Engineer: This site mixes greasy helical surfaces with charged and polar side chains, so a binder has to cover the former while accommodating the latter. The target is the ancillary SecYEG translocon subunit from Candidatus Kinetoplastibacterium crithidii, or possibly one domain of it, and we have a 91-residue minibinder.

Target: MKDFELFEQTVMTHPVDLEKIRVLLGSIKRNNINDGYSKLSSLIAANVFQEHFLFDEAKNELIWLSNVSKYNLFQYIAKLRLSNVFVNMSEYDKALECLKNPPKSFESLFDNSRGDVFFAQGKLSKAIENWKLSLNNMDKNDPLFKIIQLKIDSCN

Starting binder: MKKEEEKEELEEEKKETKRILKEVKKEEKDNRKGVKKEFRKFLEEEKDPDDPESLERIIEILEKYFYDRNLKNAIEVLEKRLKKLEKELKK

Predicted structure:
């Protein structure tokens, strides 16, 4: 608990102290304080690393999260995020591999992410196709619906 | 004549793209603040993330993180569109 509180405080402080984040993240994971705290900390750290262009570190956190998750939800969120990090690294085949065989409840989110991978490759027709697939199975009240529609409209 | 009409259409599209981009950037900042606030609230309540009630709370926080990433991706798409429009207007 105390380490996670300090971790959260460090994440919110600007400029971000990356070394302090690394130390606190390691402490949270080592102490097995709570699987939930370790997984949440890993996801937040991956976001911070990605924002600072530390793509290898973001990748490593998301691989860890995908491998240790008991709750499938964390695994699928980790795969969605990992695909985006692979795009940052221009590893498009690996990004697409992360997005294979989604569970039914995540199909729309995986279709959206696949569209993002094709967009990053400059494959606009395939990007639009996958973004449209995402919308077909998405609740229109989902806040992502508007955002995905904006991406489609921007590419037409 | 045709070139002038095309240029006017591109300028209008550029203005609209800038307007939308500004709105998405604001929403991205507001969503990020909300996620940080949820972390503090979770800590203050001292919930155990491994119990069912805390897991549901964690799921809600993760959904907000996922939304933030999608807003960032939308910004990237719109910025690329804007650069393309600016390039076309210089021809």
């Amino acid at each position: 608990m105390k380490d996670f509180e300090l971790f959260e405080q460090t994440v919110m402080t600007h400029p971000v102290d990356l070394e302090k984040i690394r130390v606190l993240l390691g402490s949270i994971k080592r102490n097995n304080i709570n699987d939930g705290y370790s997984k949440l900390s890993s996801l937040i750290a991956a976001n911070v690393f990605q924002e600072h262009f530390l793509f290898d570190e973001a990748k490593n956190e998301l691989i860890w999260l995908s491998n240790v998750s008991k709750y499938n939800l964390f695994q699928y969120i980790a795969k969605l995020r990992l695909s985006n990090v692979f795009v940052n690294m221009s590893e498009y085949d690996k990004a697409l591999e992360c997005l294979k065989n989604p569970p039914k409840s995540f199909e729309s989110l995986f279709d959206n992410s696949r569209g993002d991978v094709f967009f990053a490759q400059g494959k606009l027709s395939k990007a639009i196709e996958n973004w449209k697939l995402s919308l077909n199975n998405m609740d229109k009240n989902d806040p992502l619906f508007k955002i995905i529609q904006l991406k489609i409209d921007s590419c037409n | 004549m045709k070139k002038e009409e095309e240029k006017e259409e591109l300028e209008e599209e550029k203005k609209e793209t800038k307007r939308i981009l500004k709105e998405v950037k604001k929403e991205e900042k507001d969503n990020r603040k909300g996620v940080k606030k949820e972390f503090r609230k979770f800590l203050e309540e001292e919930k155990d993330p491994d119990d069912p009630e805390s897991l549901e709370r964690i799921i809600e926080i993760l959904e907000k993180y996922f939304y933030d990433r999608n807003l960032k991706n939308a910004i990237e798409v719109l910025e690329k569109r804007l650069k393309k429009l600016e390039k076309e207007l210089k021809k």

Analyst: Every structure and binding effect here is computed, and none is measured. Each round changes the template, meaning the best design so far.

Engineer: How does the V77E variant bind compared with the starting template?

Analyst: It is predicted to bind more weakly. The binder's V77, on its second helix, rests against target F119 and K151, whereas the variant has no reliable placement. Glutamate may be hard to bury beside an aromatic ring, even with a lysine nearby.

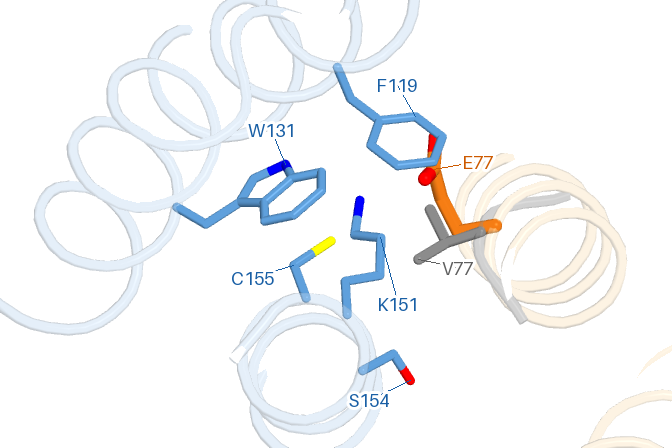
V77E laid onto the earlier pose near target F119, W131 and K151, with the old side chain gray, the new one orange and target residues blue. In every panel, a dashed line is a polar contact in that particular model; the text counts only contacts that most of the models share.

Engineer: If we make F42W and N70P together, do we lose affinity?

Analyst: Yes, predicted affinity falls. Binder F42 only grazes target Y37, while binder N70 hydrogen-bonds to target N112 and touches L144. The variant's position is uncertain. Proline cannot keep that bond and tends to disrupt helices, but the tryptophan could also be responsible.

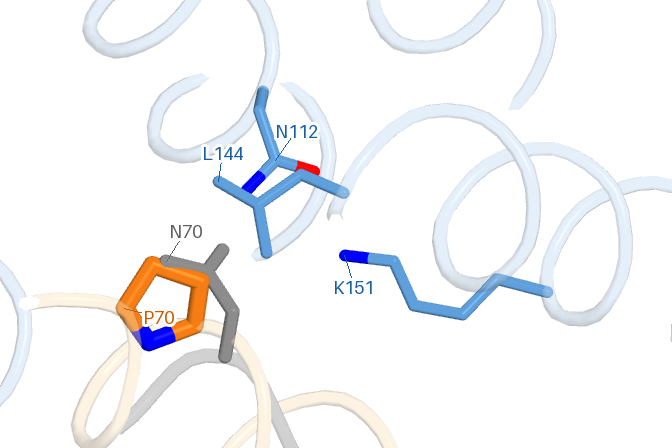
N70P beside target N112, L144 and K151.

Engineer: Verdict on N73Y?

Analyst: Detrimental, by prediction. Binder N73 sits against target D116, and again the variant has no trustworthy pose. A large ring may not fit this polar spot.

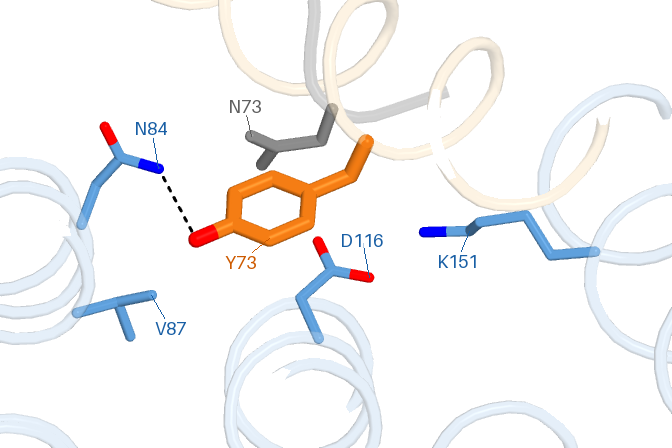
N73Y near target N84, V87, D116 and K151.

Engineer: Claim: F39A gives a better binder than the template. Agree or disagree?

Analyst: Agree, it is expected to bind better, and it becomes the template. Binder F39, on the first helix, lies against target F4, E8, L40 and I44, while alanine makes no lasting contact. Elsewhere, binder I58 reaches target G36 and binder R69 reaches target Q50, though the binder's loop loses its hold on G36. Removing the ring perhaps lets the helices settle more comfortably.

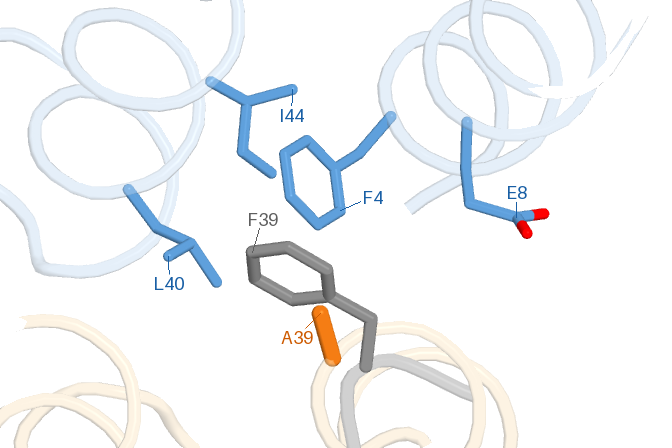
F39A with target F4, E8, L40 and I44.

Engineer: If E44H were the only difference, would binding remain the same?

Analyst: No, modelled binding would decrease. Neither side chain at binder position 44 touches the target consistently, so the contacts don't explain it.

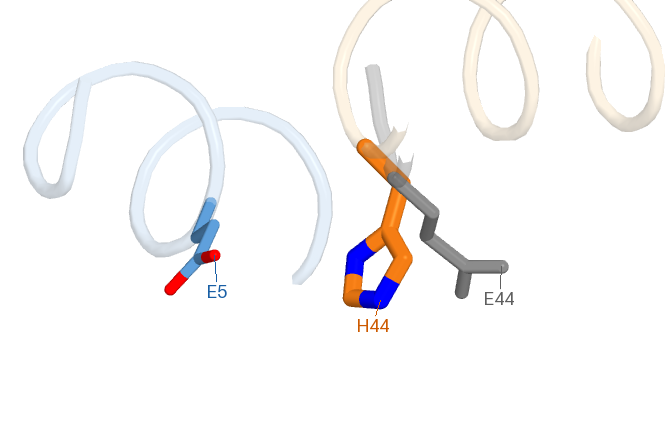
E44H near target E5.

Engineer: How does a variant with L43K and Y65V compare with the template?

Analyst: It is computed to bind more weakly. Binder L43 contacts target F4, E8 and Y37; lysine keeps F4 and forms a salt bridge with E5. Binder Y65 covers target L43, I44 and N47, whereas valine just brushes R81. The new ion pair probably cannot repay the lost packing, though the swaps' effects can't be separated.

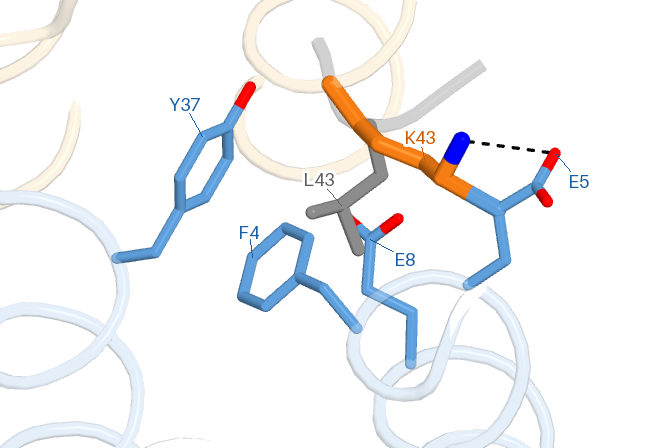
L43K among target F4, E5, E8 and Y37.

Engineer: If we combine E44H and K80F, do we lose affinity?

Analyst: No, we gain a lot of predicted affinity, and both swaps enter the template. Binder K80 leans on target F119; phenylalanine keeps that contact and adds L124, plausibly because a ring suits this nonpolar patch better than a charged chain. Binder H44 now touches target E5. Since E44H alone was unfavorable, K80F is the likelier driver, although the two may cooperate.

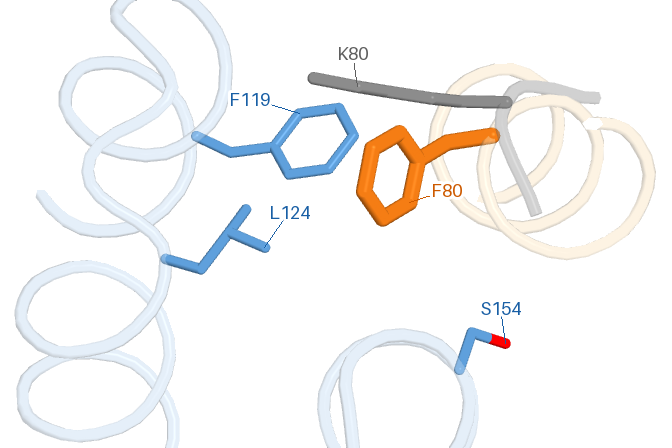
K80F beside target F119, L124 and S154.

Engineer: Verdict on L43F?

Analyst: Beneficial in the model, so it joins the template. Binder leucine 43 now contacts target F4, F7, Y37 and L40. Phenylalanine retains these and extends to E8, S41 and I44, apparently filling an aromatic-lined hollow more completely. It covers the residues that binder F39 once touched, which suggests that where a ring enters this patch matters.

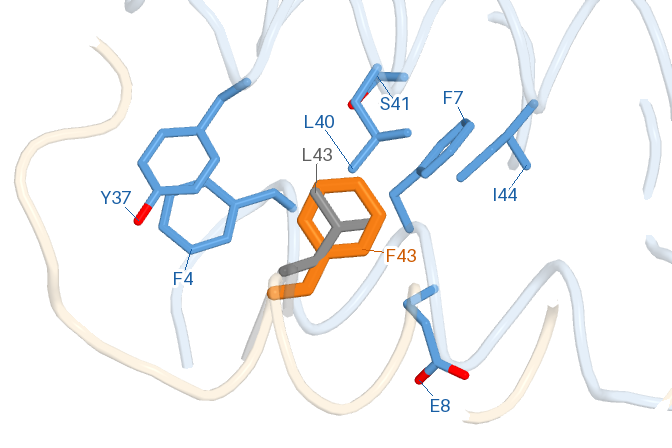
L43F among target F4, F7, E8, Y37, L40, S41 and I44.

Engineer: Claim: F43D improves on the template. Agree or disagree?

Analyst: Disagree; it is predicted to bind far worse. The binder ring's broad contact shrinks to target F4 and E5, and the aspartate lies close to the target's negative E5 and E8. Lost packing and charge repulsion probably compound each other.

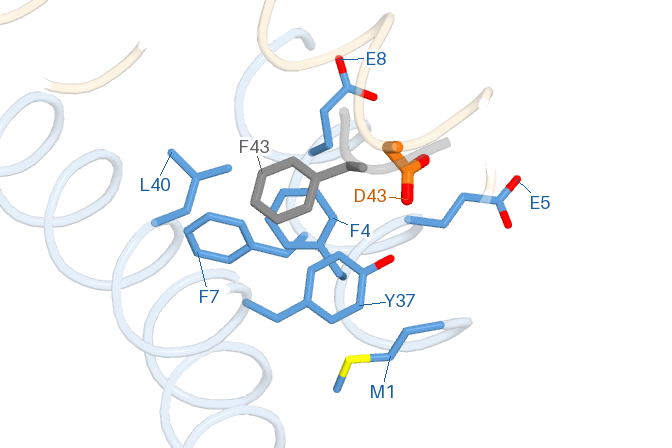
F43D near target F4, E5, F7, E8, Y37 and L40.

Engineer: If L55P and L71I were the only differences, would binding remain the same?

Analyst: No, computed binding would drop sharply. Binder L55 rests on target F74, and proline gives that up. Binder L71 meets target I147, which isoleucine hardly reaches. Proline may also distort the second helix, but either swap could account for the loss.

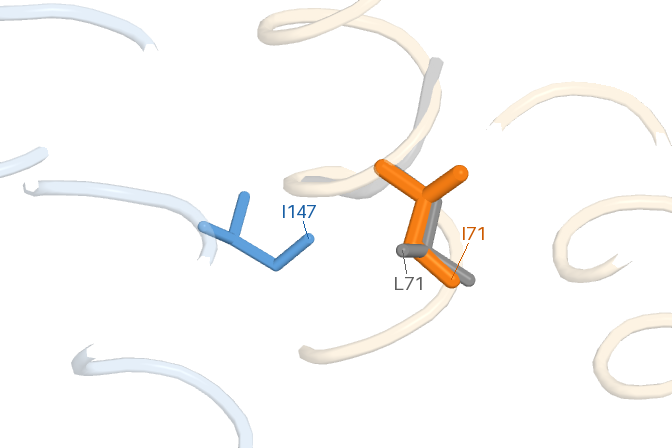
L71I beside target I147.

Engineer: How does the V77A variant compare with the template?

Analyst: It is expected to bind about as well, and the template keeps valine. Binder V77 touches target F119, W131 and K151; alanine retains only K151, while binder F80 picks up target C155. Valine's bulk seems dispensable here, so the earlier trouble with glutamate more likely came from its charge or length.

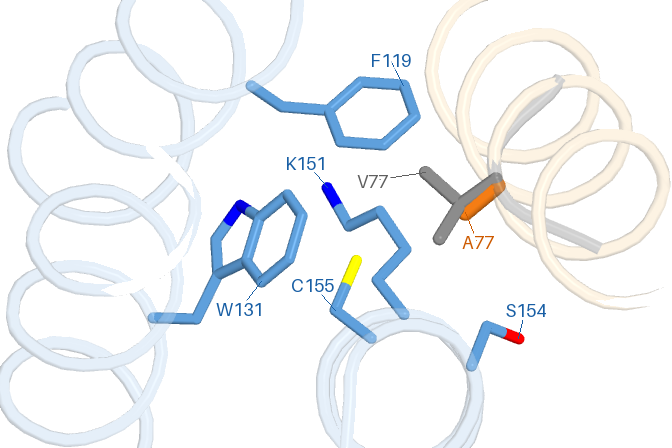
V77A near target F119, W131, K151, S154 and C155.

Engineer: If we make Y67F, do we lose affinity?

Analyst: Yes, predicted affinity falls steeply. Either ring at binder position 67 sits on target P143, L144 and I147. The hydroxyl appears to matter, yet it has no evident hydrogen-bond partner on the target. Small shifts occur elsewhere, such as binder F43 leaving target F7, but the contacts don't explain so large a drop.

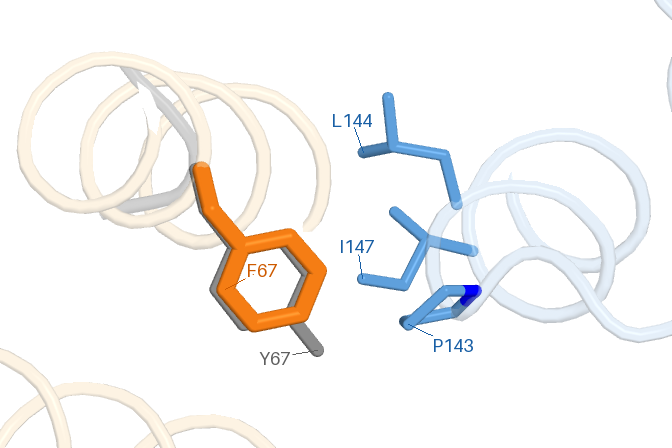
Y67F against target P143, L144 and I147.

Engineer: Verdict on K91Q?

Analyst: Roughly neutral, as modelled, and it is not carried forward. This is the binder's last residue, and neither lysine nor glutamine engages the target.

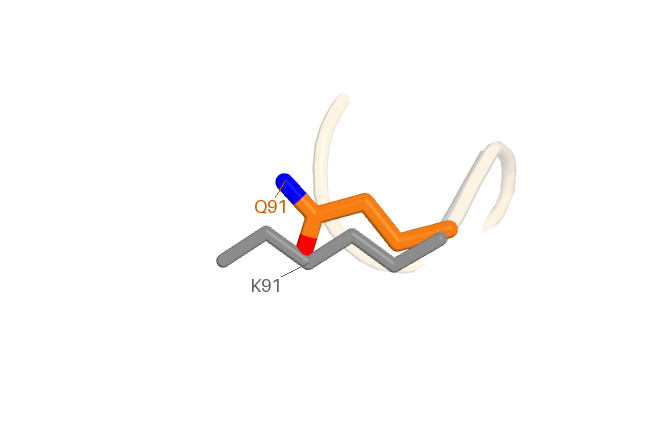
K91Q, with no target residue close enough to draw.

Engineer: Claim: K47F makes a better binder than the template. Agree or disagree?

Analyst: Disagree; predicted binding is much weaker. Binder K47, in the loop between the helices, makes a backbone hydrogen bond to target Y37. Phenylalanine instead presses against target Y37 and L40, while binder F42 loses both of those contacts. The new ring may be displacing a neighbor that already covers that surface.

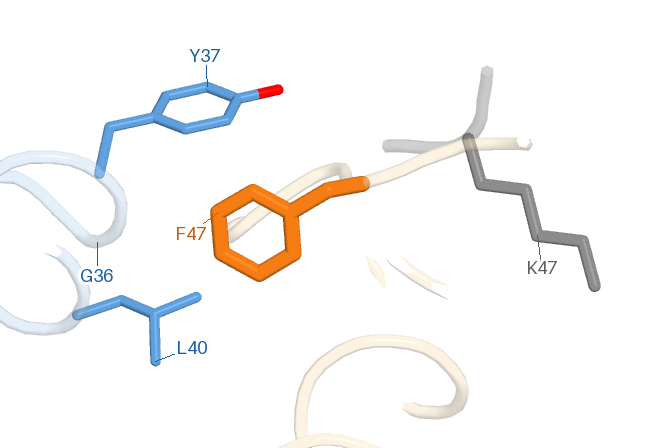
K47F near target G36, Y37 and L40, with the old binder laid onto the new pose.

Engineer: If E8A and K87E were the only differences, would binding remain the same?

Analyst: Yes, computed binding would stay about the same, and the template is unchanged. Neither binder position has a persistent target contact before or after, which probably explains the tolerance.

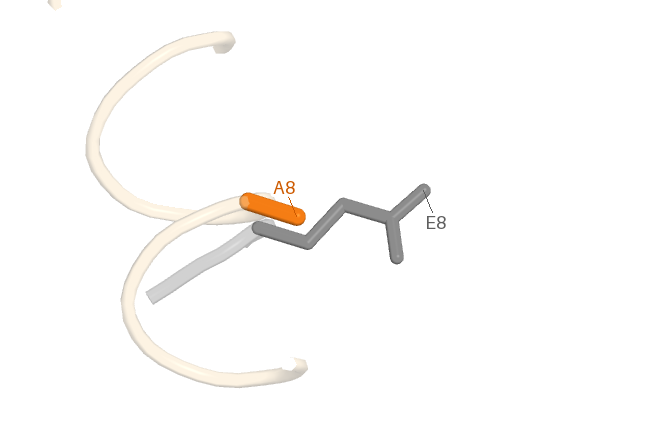
The binder's E8A swap, with no target residue within drawing range.

Engineer: How does the L55F variant compare with the template?

Analyst: It is predicted to bind more weakly. Binder L55 contacts target F74, but phenylalanine finds no stable partner. Nearby, binder D50 loses its contact with target D35 and its hydrogen bond to the G36 backbone. The ring may fit poorly and disturb the loop.

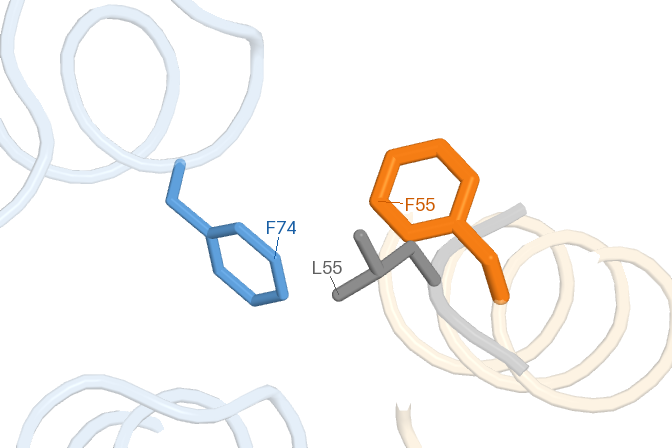
L55F beside target F74.

Engineer: Which design is best overall?

Analyst: The one carrying F39A, L43F, E44H and K80F. It is predicted to bind far better than the start, with a confidently modelled interface.

Final binder: MKKEEEKEELEEEKKETKRILKEVKKEEKDNRKGVKKEARKFFHEEKDPDDPESLERIIEILEKYFYDRNLKNAIEVLEFRLKKLEKELKK

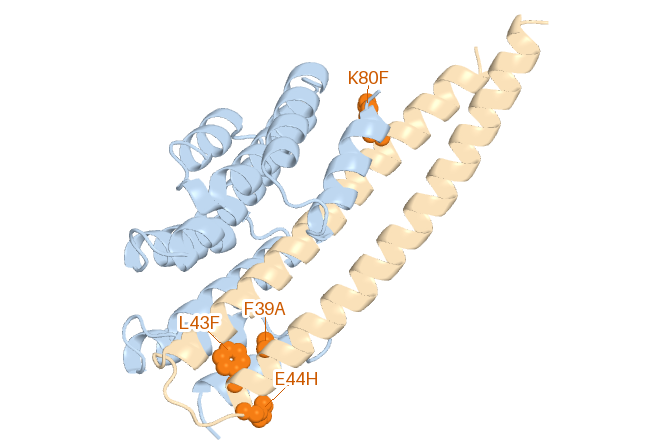
The final complex, with the target pale blue, the binder pale orange and the side chains that differ from the start as orange spheres.

Engineer: So what does this target want from a binder?

Analyst: The predictions favor a phenylalanine at binder position 43, in the hollow lined by target F4, F7, Y37 and L40, with a small residue at 39. They also favor phenylalanine at 80 against target F119 and L124, though that result comes paired with histidine at 44.

Along the binder's second helix, they favor leucine at 55 against target F74, tyrosine at 67 over target P143, L144 and I147, and a small nonpolar residue at 77. Binder N70 and N73 supply hydrogen bonds to target N112 and D116, and binder Y65 and L71 supply packing, although only N73 among these four is varied alone. The binder's tip at 91 appears tolerant, as do 8 and 87 when changed together.

The predictions argue against acids at binder positions 43 and 77, against aromatic rings at 39, 47, 55 and 73, and against removing the hydroxyl at 67. More tentatively, they discourage proline in the second helix.